# Mutating a nanobody against CheW

The target is CheW from a Planctomycetales bacterium, a member of the protein family that couples chemotaxis receptors to their signalling kinase. The site is built mostly from beta strands and nearby loops, and it mixes hydrophobic and charged side chains.

Target sequence: MVAMTQDRVCIGADEVQLVTFYCGDVLLGLRIEQVQEINRQTTVTPVPEASDFVSGAINLRGELATVIDLNKVLGLARPSITKKTRNVMVTQEKELIGLLVDSVSDIITVPVTDLVESPANVIGIDARFFQKVYVTPDNIVVLLELDEVIQQNE

Starting nanobody, 120 residues: EVQLVESGGGLVQPGGSLRLSCTTSTSNFRSYEMGWYRQAPGKQRELVASIILEVFTDYADSMKGRFTISRDNARNTVFLEMNNLTTEDTAVYYCNAGTAELGAGDEEYWGQGTQVTVSS

Backbone model:
Amino acid sequence: MVAMTQDRVCIGADEVQLVTFYCGDVLLGLRIEQVQEINRQTTVTPVPEASDFVSGAINLRGELATVIDLNKVLGLARPSITKKTRNVMVTQEKELIGLLVDSVSDIITVPVTDLVESPANVIGIDARFFQKVYVTPDNIVVLLELDEVIQQNE
Amino acid sequence: EVQLVESGGGLVQPGGSLRLSCTTSTSNFRSYEMGWYRQAPGKQRELVASIILEVFTDYADSMKGRFTISRDNARNTVFLEMNNLTTEDTAVYYCNAGTAELGAGDEEYWGQGTQVTVSS
């Protein structure tokens, strides 16, 4: 088996795979092609003069990656790092960025037509950070707007 | 309780290959992060490889390209294929099932280990 980051987006055009993860009680999702890897490297090097939303930086195989505290961006509490804490690594404009999350959950396959517009601020998170949700009988998956999250770092 | 049973260790010459297997007893194998660790005499236990969400793998830098982790959820089994072995790979190899799912607690289970000896 090879790493998923190279070929995992071979599904049909009317479905999408979501990598899902938690910040607090909020279940979030990104399309799987947005995720480069998930790792346990939660000890970070401080970055001088970085915004409050930056947890620090990590070195991934010789490349420096900024780690964003996703809970802080979303206005959610983060009491501590645990064994479940992960970095969800993404690439934005050729820059490698980590999203610090409380835990990962699953990869789910959903029809694109099941992704619906969310009523503003229904789940206590600023609606600019997500535009679509996927509603299940048990939960709501909030599709994270990655560009908006990363702009907070500026 | 989760039981982990490793097999496939043994004596091999440098440059050789081995395939380790670890079979688990859990009813929700899919939800665990599965991994292989090793401990050489006089050294601390170190990560060799892990796999989460069936497809996201993580390898120690020195193992990349030589070792491959995979899992078969239907058989509750995780594998480690080890190629181009050197004497530095001599160690006891342990299977690990770690917590992946929110709300499942901080459960972590270890196998008893299987010896890999690389010797000419």

Every structure and outcome here comes from prediction, not measurement. Each round mutates the template, meaning the best design so far. Residues are numbered sequentially along each chain, not by an antibody scheme.

Round 1. How does V55->I/T57->M/D106->Q alter the interaction? In the binder's CDR2, V55 rests against target M4 and T57 grazes target A3, while its CDR3 residue D106 brushes target K84. Result: the predicted interaction is diminished, and the template stays. The variant cannot be placed reliably, so no contacts explain the loss.

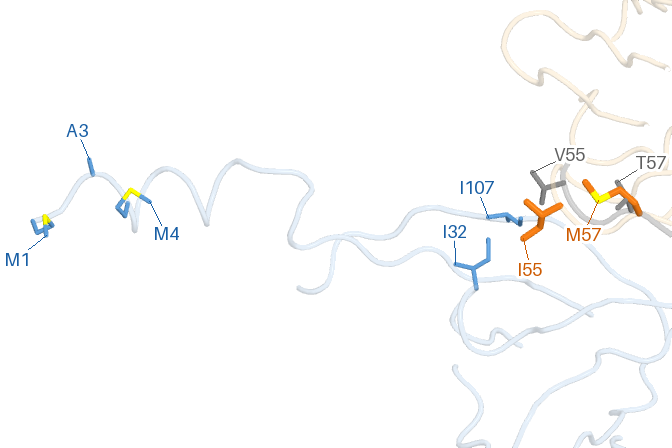
V55->I/T57->M near target M1, A3, M4, I32 and I107, with old side chains gray, new ones orange and target residues blue. The close-ups each come from a single predicted structure, whose polar contacts are dashed; some don't hold up in repeat predictions, and the text doesn't count them.

Round 2. Does E54->D undermine what the template does well? Binder E54, in CDR2, has no lasting contact with the target. Result: no, predicted binding keeps pace, and the template stays. The shorter acid finds no partner either, and binder L102 loses its contact with target Y22 at no evident cost.

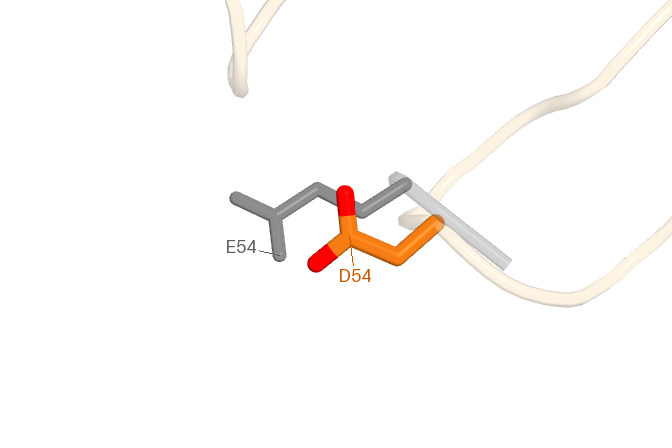
E54->D, with no target residue close enough to draw.

Round 3. What is the binding outcome of E33->G/I51->V/L53->N? Binder E33, in CDR1, forms salt bridges with target R40 and R86. In CDR2, I51 has no steady partner, while L53 lies against target V104, D106 and I107. Result: impaired binding is predicted, and the template stays. No dependable pose emerges. Losing either the charge pairing or the hydrophobic contact could be responsible.

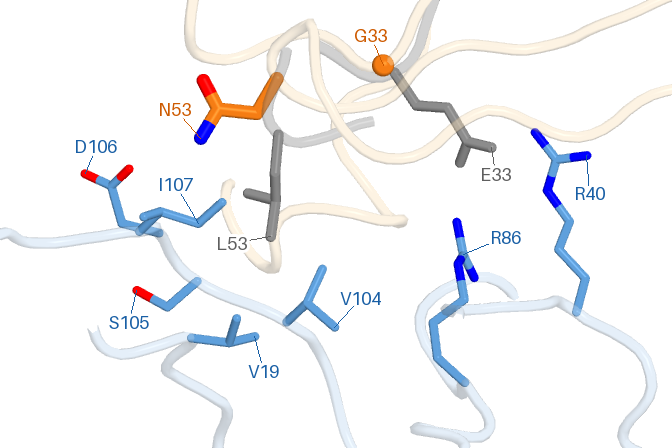
L53->N/E33->G laid onto the template's pose, near target R40, R86, V104, D106 and I107.

Round 4. Is F56->W good or bad for binding? Binder F56, in CDR2, nestles among target M4, V19, V35, E37, I38 and I107. Result: bad, by prediction, so F56 stays. The variant's placement is uncertain, but tryptophan may be too bulky for this largely hydrophobic patch.

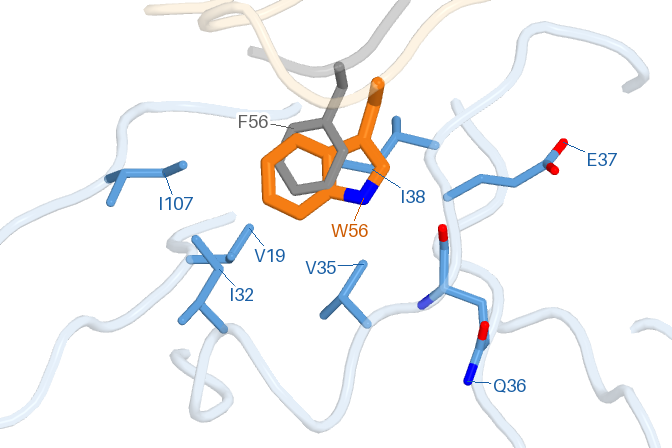
F56->W among target V19, I32, V35, I38 and I107.

Round 5. Does F56->V strengthen or weaken the complex? This swaps the same binder ring, on the same patch, for a small branched side chain. Result: it weakens the modelled complex, and F56 stays. Again there is no trustworthy pose. With larger and smaller replacements both losing, shape seems to matter as well as hydrophobicity.

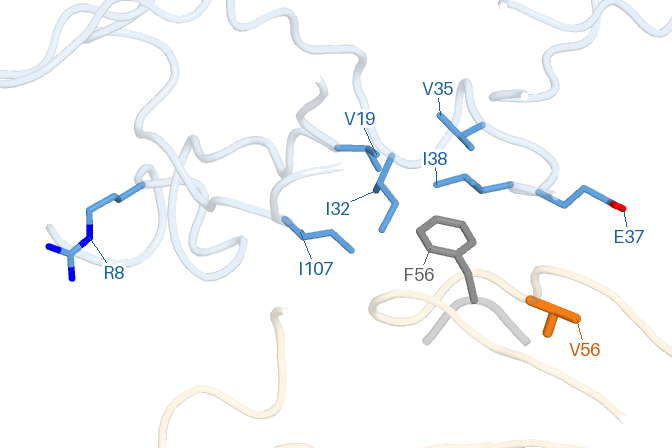
F56->V among target V19, I32, V35, I38 and I107.

Round 6. Does E54->S/L102->E favour or disfavour binding? Binder E54 has no steady partner, and L102, in CDR3, leans on target Y22. Result: it does neither in the prediction, and the template stays. S54 remains free, while E102 only skims target Y22, K84 and S103. The leucine's contact apparently contributes little.

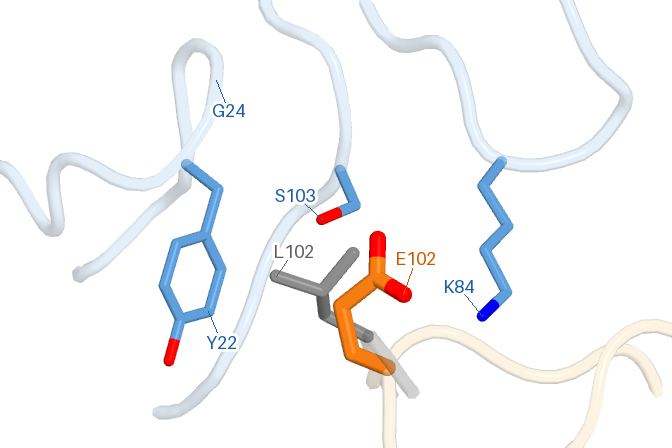
L102->E beside target Y22, G24, K84 and S103.

Round 7. How does G103->T/E108->Q alter the interaction? In CDR3, G103 lightly touches target K84, and E108 just reaches target K83. Result: the computed interaction is diminished, and the template stays. With no reliable pose, the cause is open. The loop may need glycine's flexibility, or the acid may help near these lysines.

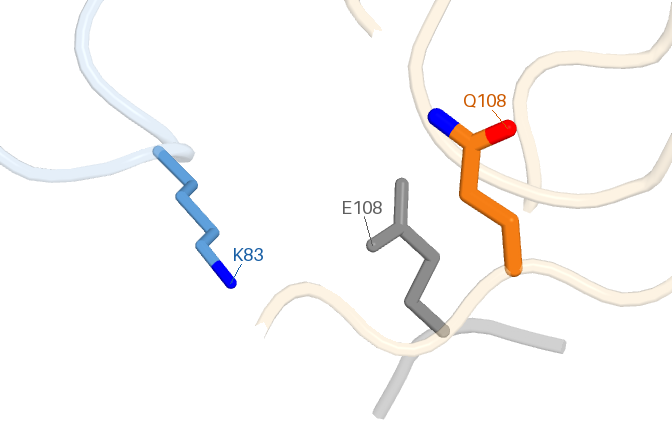
E108->Q beside target K83.

Round 8. Does D58->N undermine what the template does well? Binder D58, in CDR2, makes no consistent target contact. Result: no, it improves predicted binding and enters the template. N58 hydrogen-bonds to the backbone of target I38. Elsewhere, binder A100 gains a backbone-to-backbone hydrogen bond with target V104, binder E108 forms a salt bridge with target R40, and binder K64 no longer sits near the like-charged target R61. The likely reason is that an amide can donate a hydrogen bond, which a carboxylate cannot.

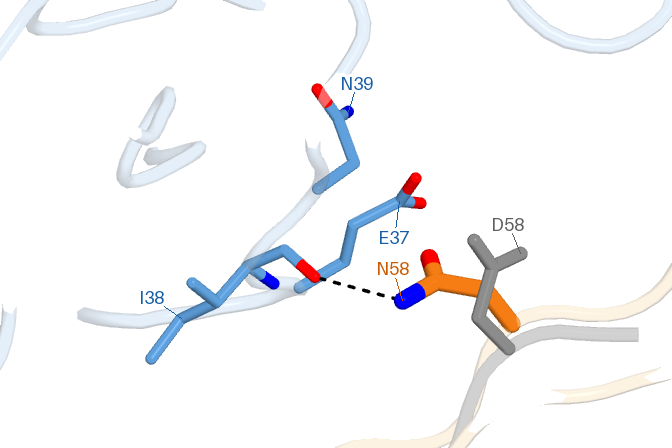
D58->N beside target E37, I38 and N39.

Round 9. What is the binding outcome of I52->F/L53->M? In CDR2, I52 contacts target I38 and V104, and L53 contacts target D106 and I107. Result: greatly impaired binding is predicted, and the template stays. The variant has no convincing placement. A ring or a longer chain may fit these strands poorly, though neither mutation can be singled out.

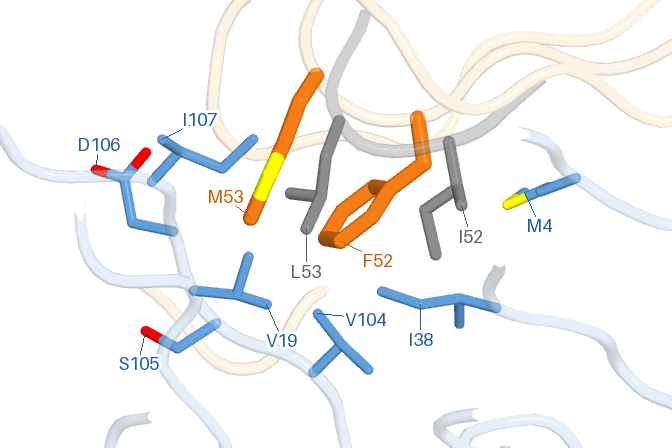
I52->F/L53->M near target I38, V104, D106 and I107.

Round 10. Is A100->I/E101->R/L102->Y good or bad for binding? In CDR3, the backbones of A100 and E101 hydrogen-bond to target V104 and K84 respectively, and L102 rests on target Y22. Result: good, by prediction, and all three carry forward. I100 packs against target V104, and R101 keeps the backbone bond. Y102 lies against target Y22 and hydrogen-bonds to target D25 and the G24 backbone. Binder L53 regains target V104 and the binder's A104 backbone bonds to target K84, although binder E108 leaves target R40. Added packing and hydrogen bonding probably help together.

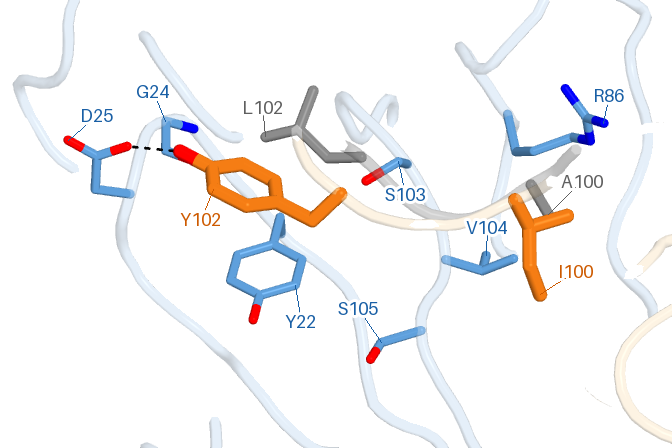
L102->Y/A100->I near target Y22, G24, D25 and V104.

Round 11. Does G98->D/E108->S strengthen or weaken the complex? In CDR3, G98 has no steady partner, and E108 now forms a salt bridge with target K83. Result: it strengthens the modelled complex, and both mutations are kept. D98 forms a salt bridge with target R40, while S108 holds no lasting contact. An acid facing that arginine may be worth more than the bridge given up.

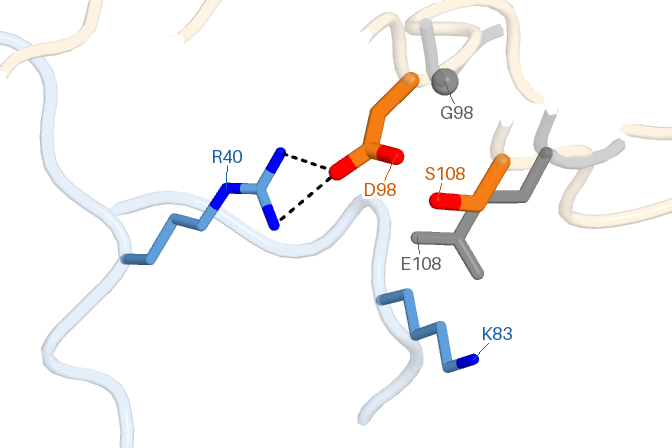
G98->D/E108->S with target R40 and K83.

Round 12. Does T99->F/Y102->R favour or disfavour binding? In CDR3, T99 grazes target K84, and Y102 has shifted to lie against target D102 and S103. Result: it favours predicted binding, and both join the template. F99 still only grazes the lysine. R102 lies along target Y22, hydrogen-bonds to the target's G24 backbone and forms a salt bridge with its D25. Binder R101 gains packing and a hydrogen bond at target S105, while binder R30 loses a bridge to target D106. Arginine's reach and charge plausibly explain the gain, though F99 may contribute.

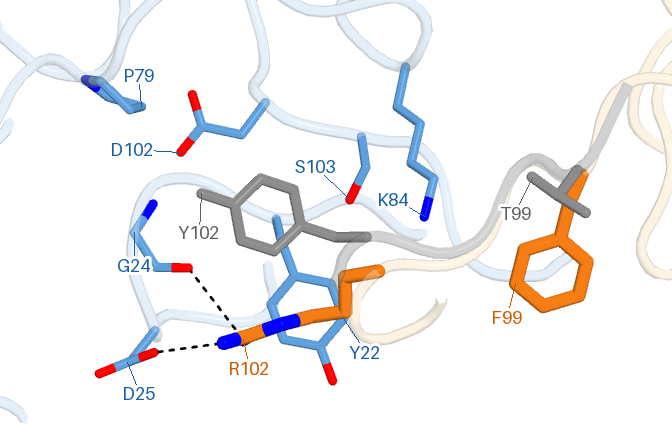
Y102->R/T99->F near target Y22, G24, D25 and K84.

Round 13. How does F56->E/R102->L alter the interaction? Binder F56 now covers target V19, I32 and V35 through I38, and binder R102 engages target Y22, G24 and D25. Result: the predicted interaction is sharply diminished, and the template stays. No credible pose is found. Burying an acid in a hydrophobic patch is probably costly, and leucine cannot make arginine's polar contacts.

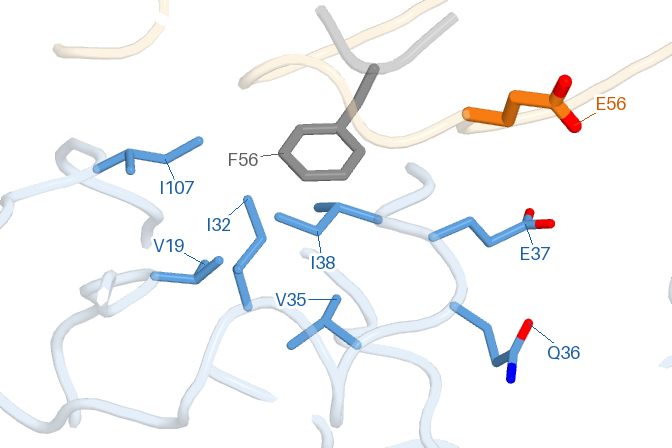
F56->E among target V19, I32, V35, Q36, E37 and I38.

Round 14. Does F99->Q/R101->Q undermine what the template does well? Binder F99 brushes target K84. Binder R101 bonds to that lysine through its backbone, engages target S105 and forms a salt bridge with target D106. Result: no, computed binding keeps pace, and the template stays. Q99 still brushes the lysine, and Q101 keeps only the hydrogen bond to the target's S105 backbone. Binder R30 regains its bridge to target D106, which may compensate.

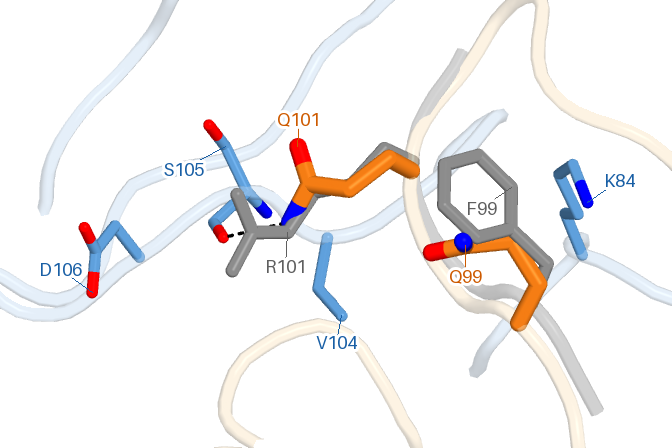
R101->Q/F99->Q near target K84, V104, S105 and D106.

Round 15. What is the binding outcome of I52->M/D98->G? Binder I52 touches target I38, R86 and V104, and binder D98 rests against target R40 in a salt bridge. Result: severely impaired binding is predicted, and the template stays. M52 keeps the same neighbours, but G98 loses the arginine. Binder Y37 gains a hydrogen bond to target R40, and binder L53 slips off target V104. The missing bridge is the likeliest cause, consistent with round 11, but methionine may also fit poorly.

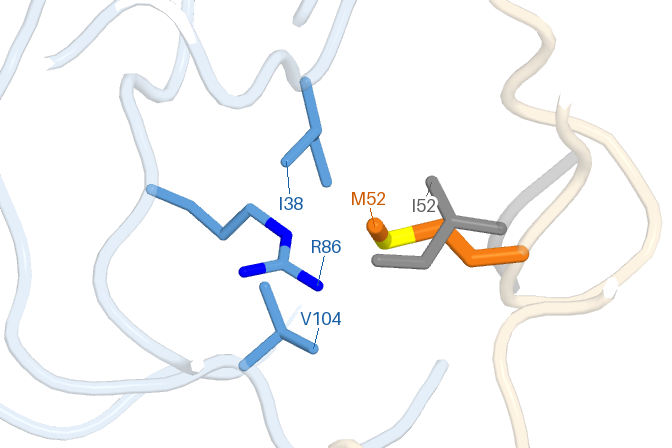
I52->M beside target I38, R86 and V104.

Round 16. Is L53->F/F56->L/S108->I good or bad for binding? Binder L53 contacts target V104, D106 and I107, binder F56 fills its hydrophobic patch, and binder S108 is free. Result: very bad, by prediction, so the template stays. F53 loses target V104, L56 reaches only target V19, I38 and I107, and I108 meets target K83. Despite new contacts elsewhere, binder I52 loses target R86 and V104, and binder N58 loses its hydrogen bond. This suggests that CDR2 as a whole sits less well.

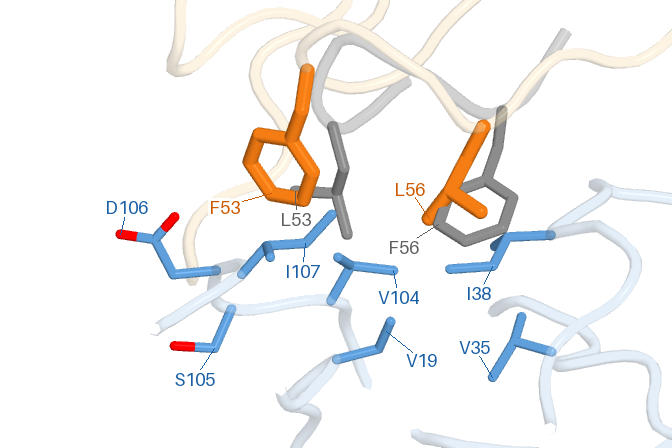
F56->L/L53->F near target V19, V35, I38, V104 and I107.

Round 17. Does R101->Q alone strengthen or weaken the complex? Binder R101 engages target K84, S105 and D106. Result: it does neither in the model, and R101 stays. Q101 keeps the contacts with target K84 and S105 but lacks the salt bridge, so positive charge here appears dispensable.

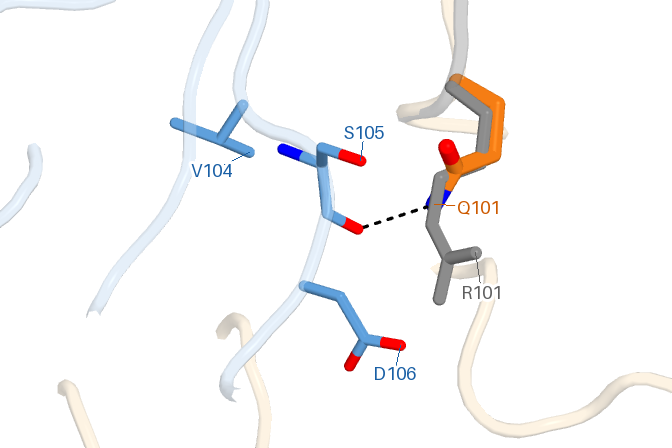
R101->Q beside target V104, S105 and D106.

Round 18. Does E54->R/D98->E/R101->T favour or disfavour binding? Binder E54 is free, binder D98 pairs with target R40, and binder R101 engages target K84, S105 and D106. Result: it disfavours predicted binding, and the template stays. R54 gains a salt bridge with target D106, and E98 keeps the one with target R40. T101 still bonds to target K84 but trades its other contacts for a hydrogen bond to the target's V104 backbone. Losing target S105 or lengthening the acid may hurt, but the contacts do not settle it.

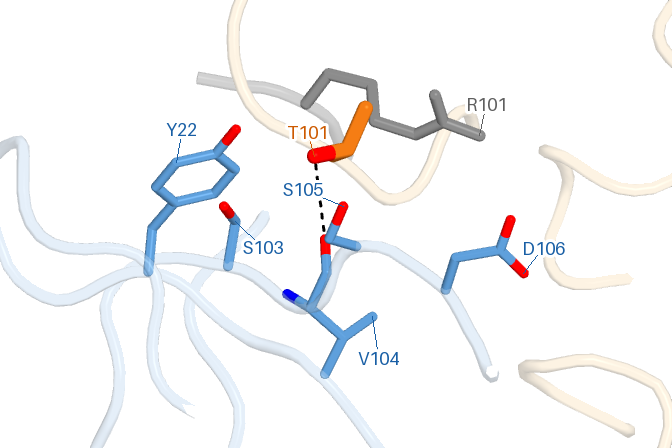
R101->T near target S103, V104, S105 and D106.

The best design overall comes from round 12 and is predicted to bind far better than the start, with a confidently modelled interface. It carries D58->N/G98->D/T99->F/A100->I/E101->R/L102->R/E108->S.

Final sequence: EVQLVESGGGLVQPGGSLRLSCTTSTSNFRSYEMGWYRQAPGKQRELVASIILEVFTNYADSMKGRFTISRDNARNTVFLEMNNLTTEDTAVYYCNADFIRRGAGDESYWGQGTQVTVSS

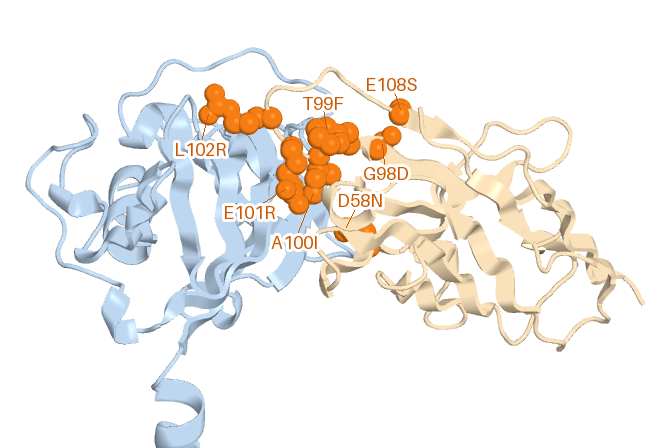
The final complex, with the target pale blue, the binder pale orange and side chains that differ from the start as orange spheres.

What does this target want from a binder? In CDR2, the predictions favour a close hydrophobic fit: F56 on the patch around target V19, V35 and I38, with aliphatic I52 and L53 near target V104. They also favour an amide, N58, facing the target's I38 backbone. Single mutations support F56 and N58, while the other preferences are inferred from combined changes.

Around that core, the predictions favour binder acids E33 and D98 facing target R40, with E33 also reaching target R86. They favour hydrophobic I100 against target V104, and a long hydrogen-bond donor at binder position 102, arginine in the best design, reaching target Y22, G24 and D25. Binder position 54 tolerates aspartate or serine, and positions 99 and 101 tolerate glutamine. The predictions argue against resizing or charging F56, putting bulkier residues at binder positions 52 and 53, and removing the acids that face target R40.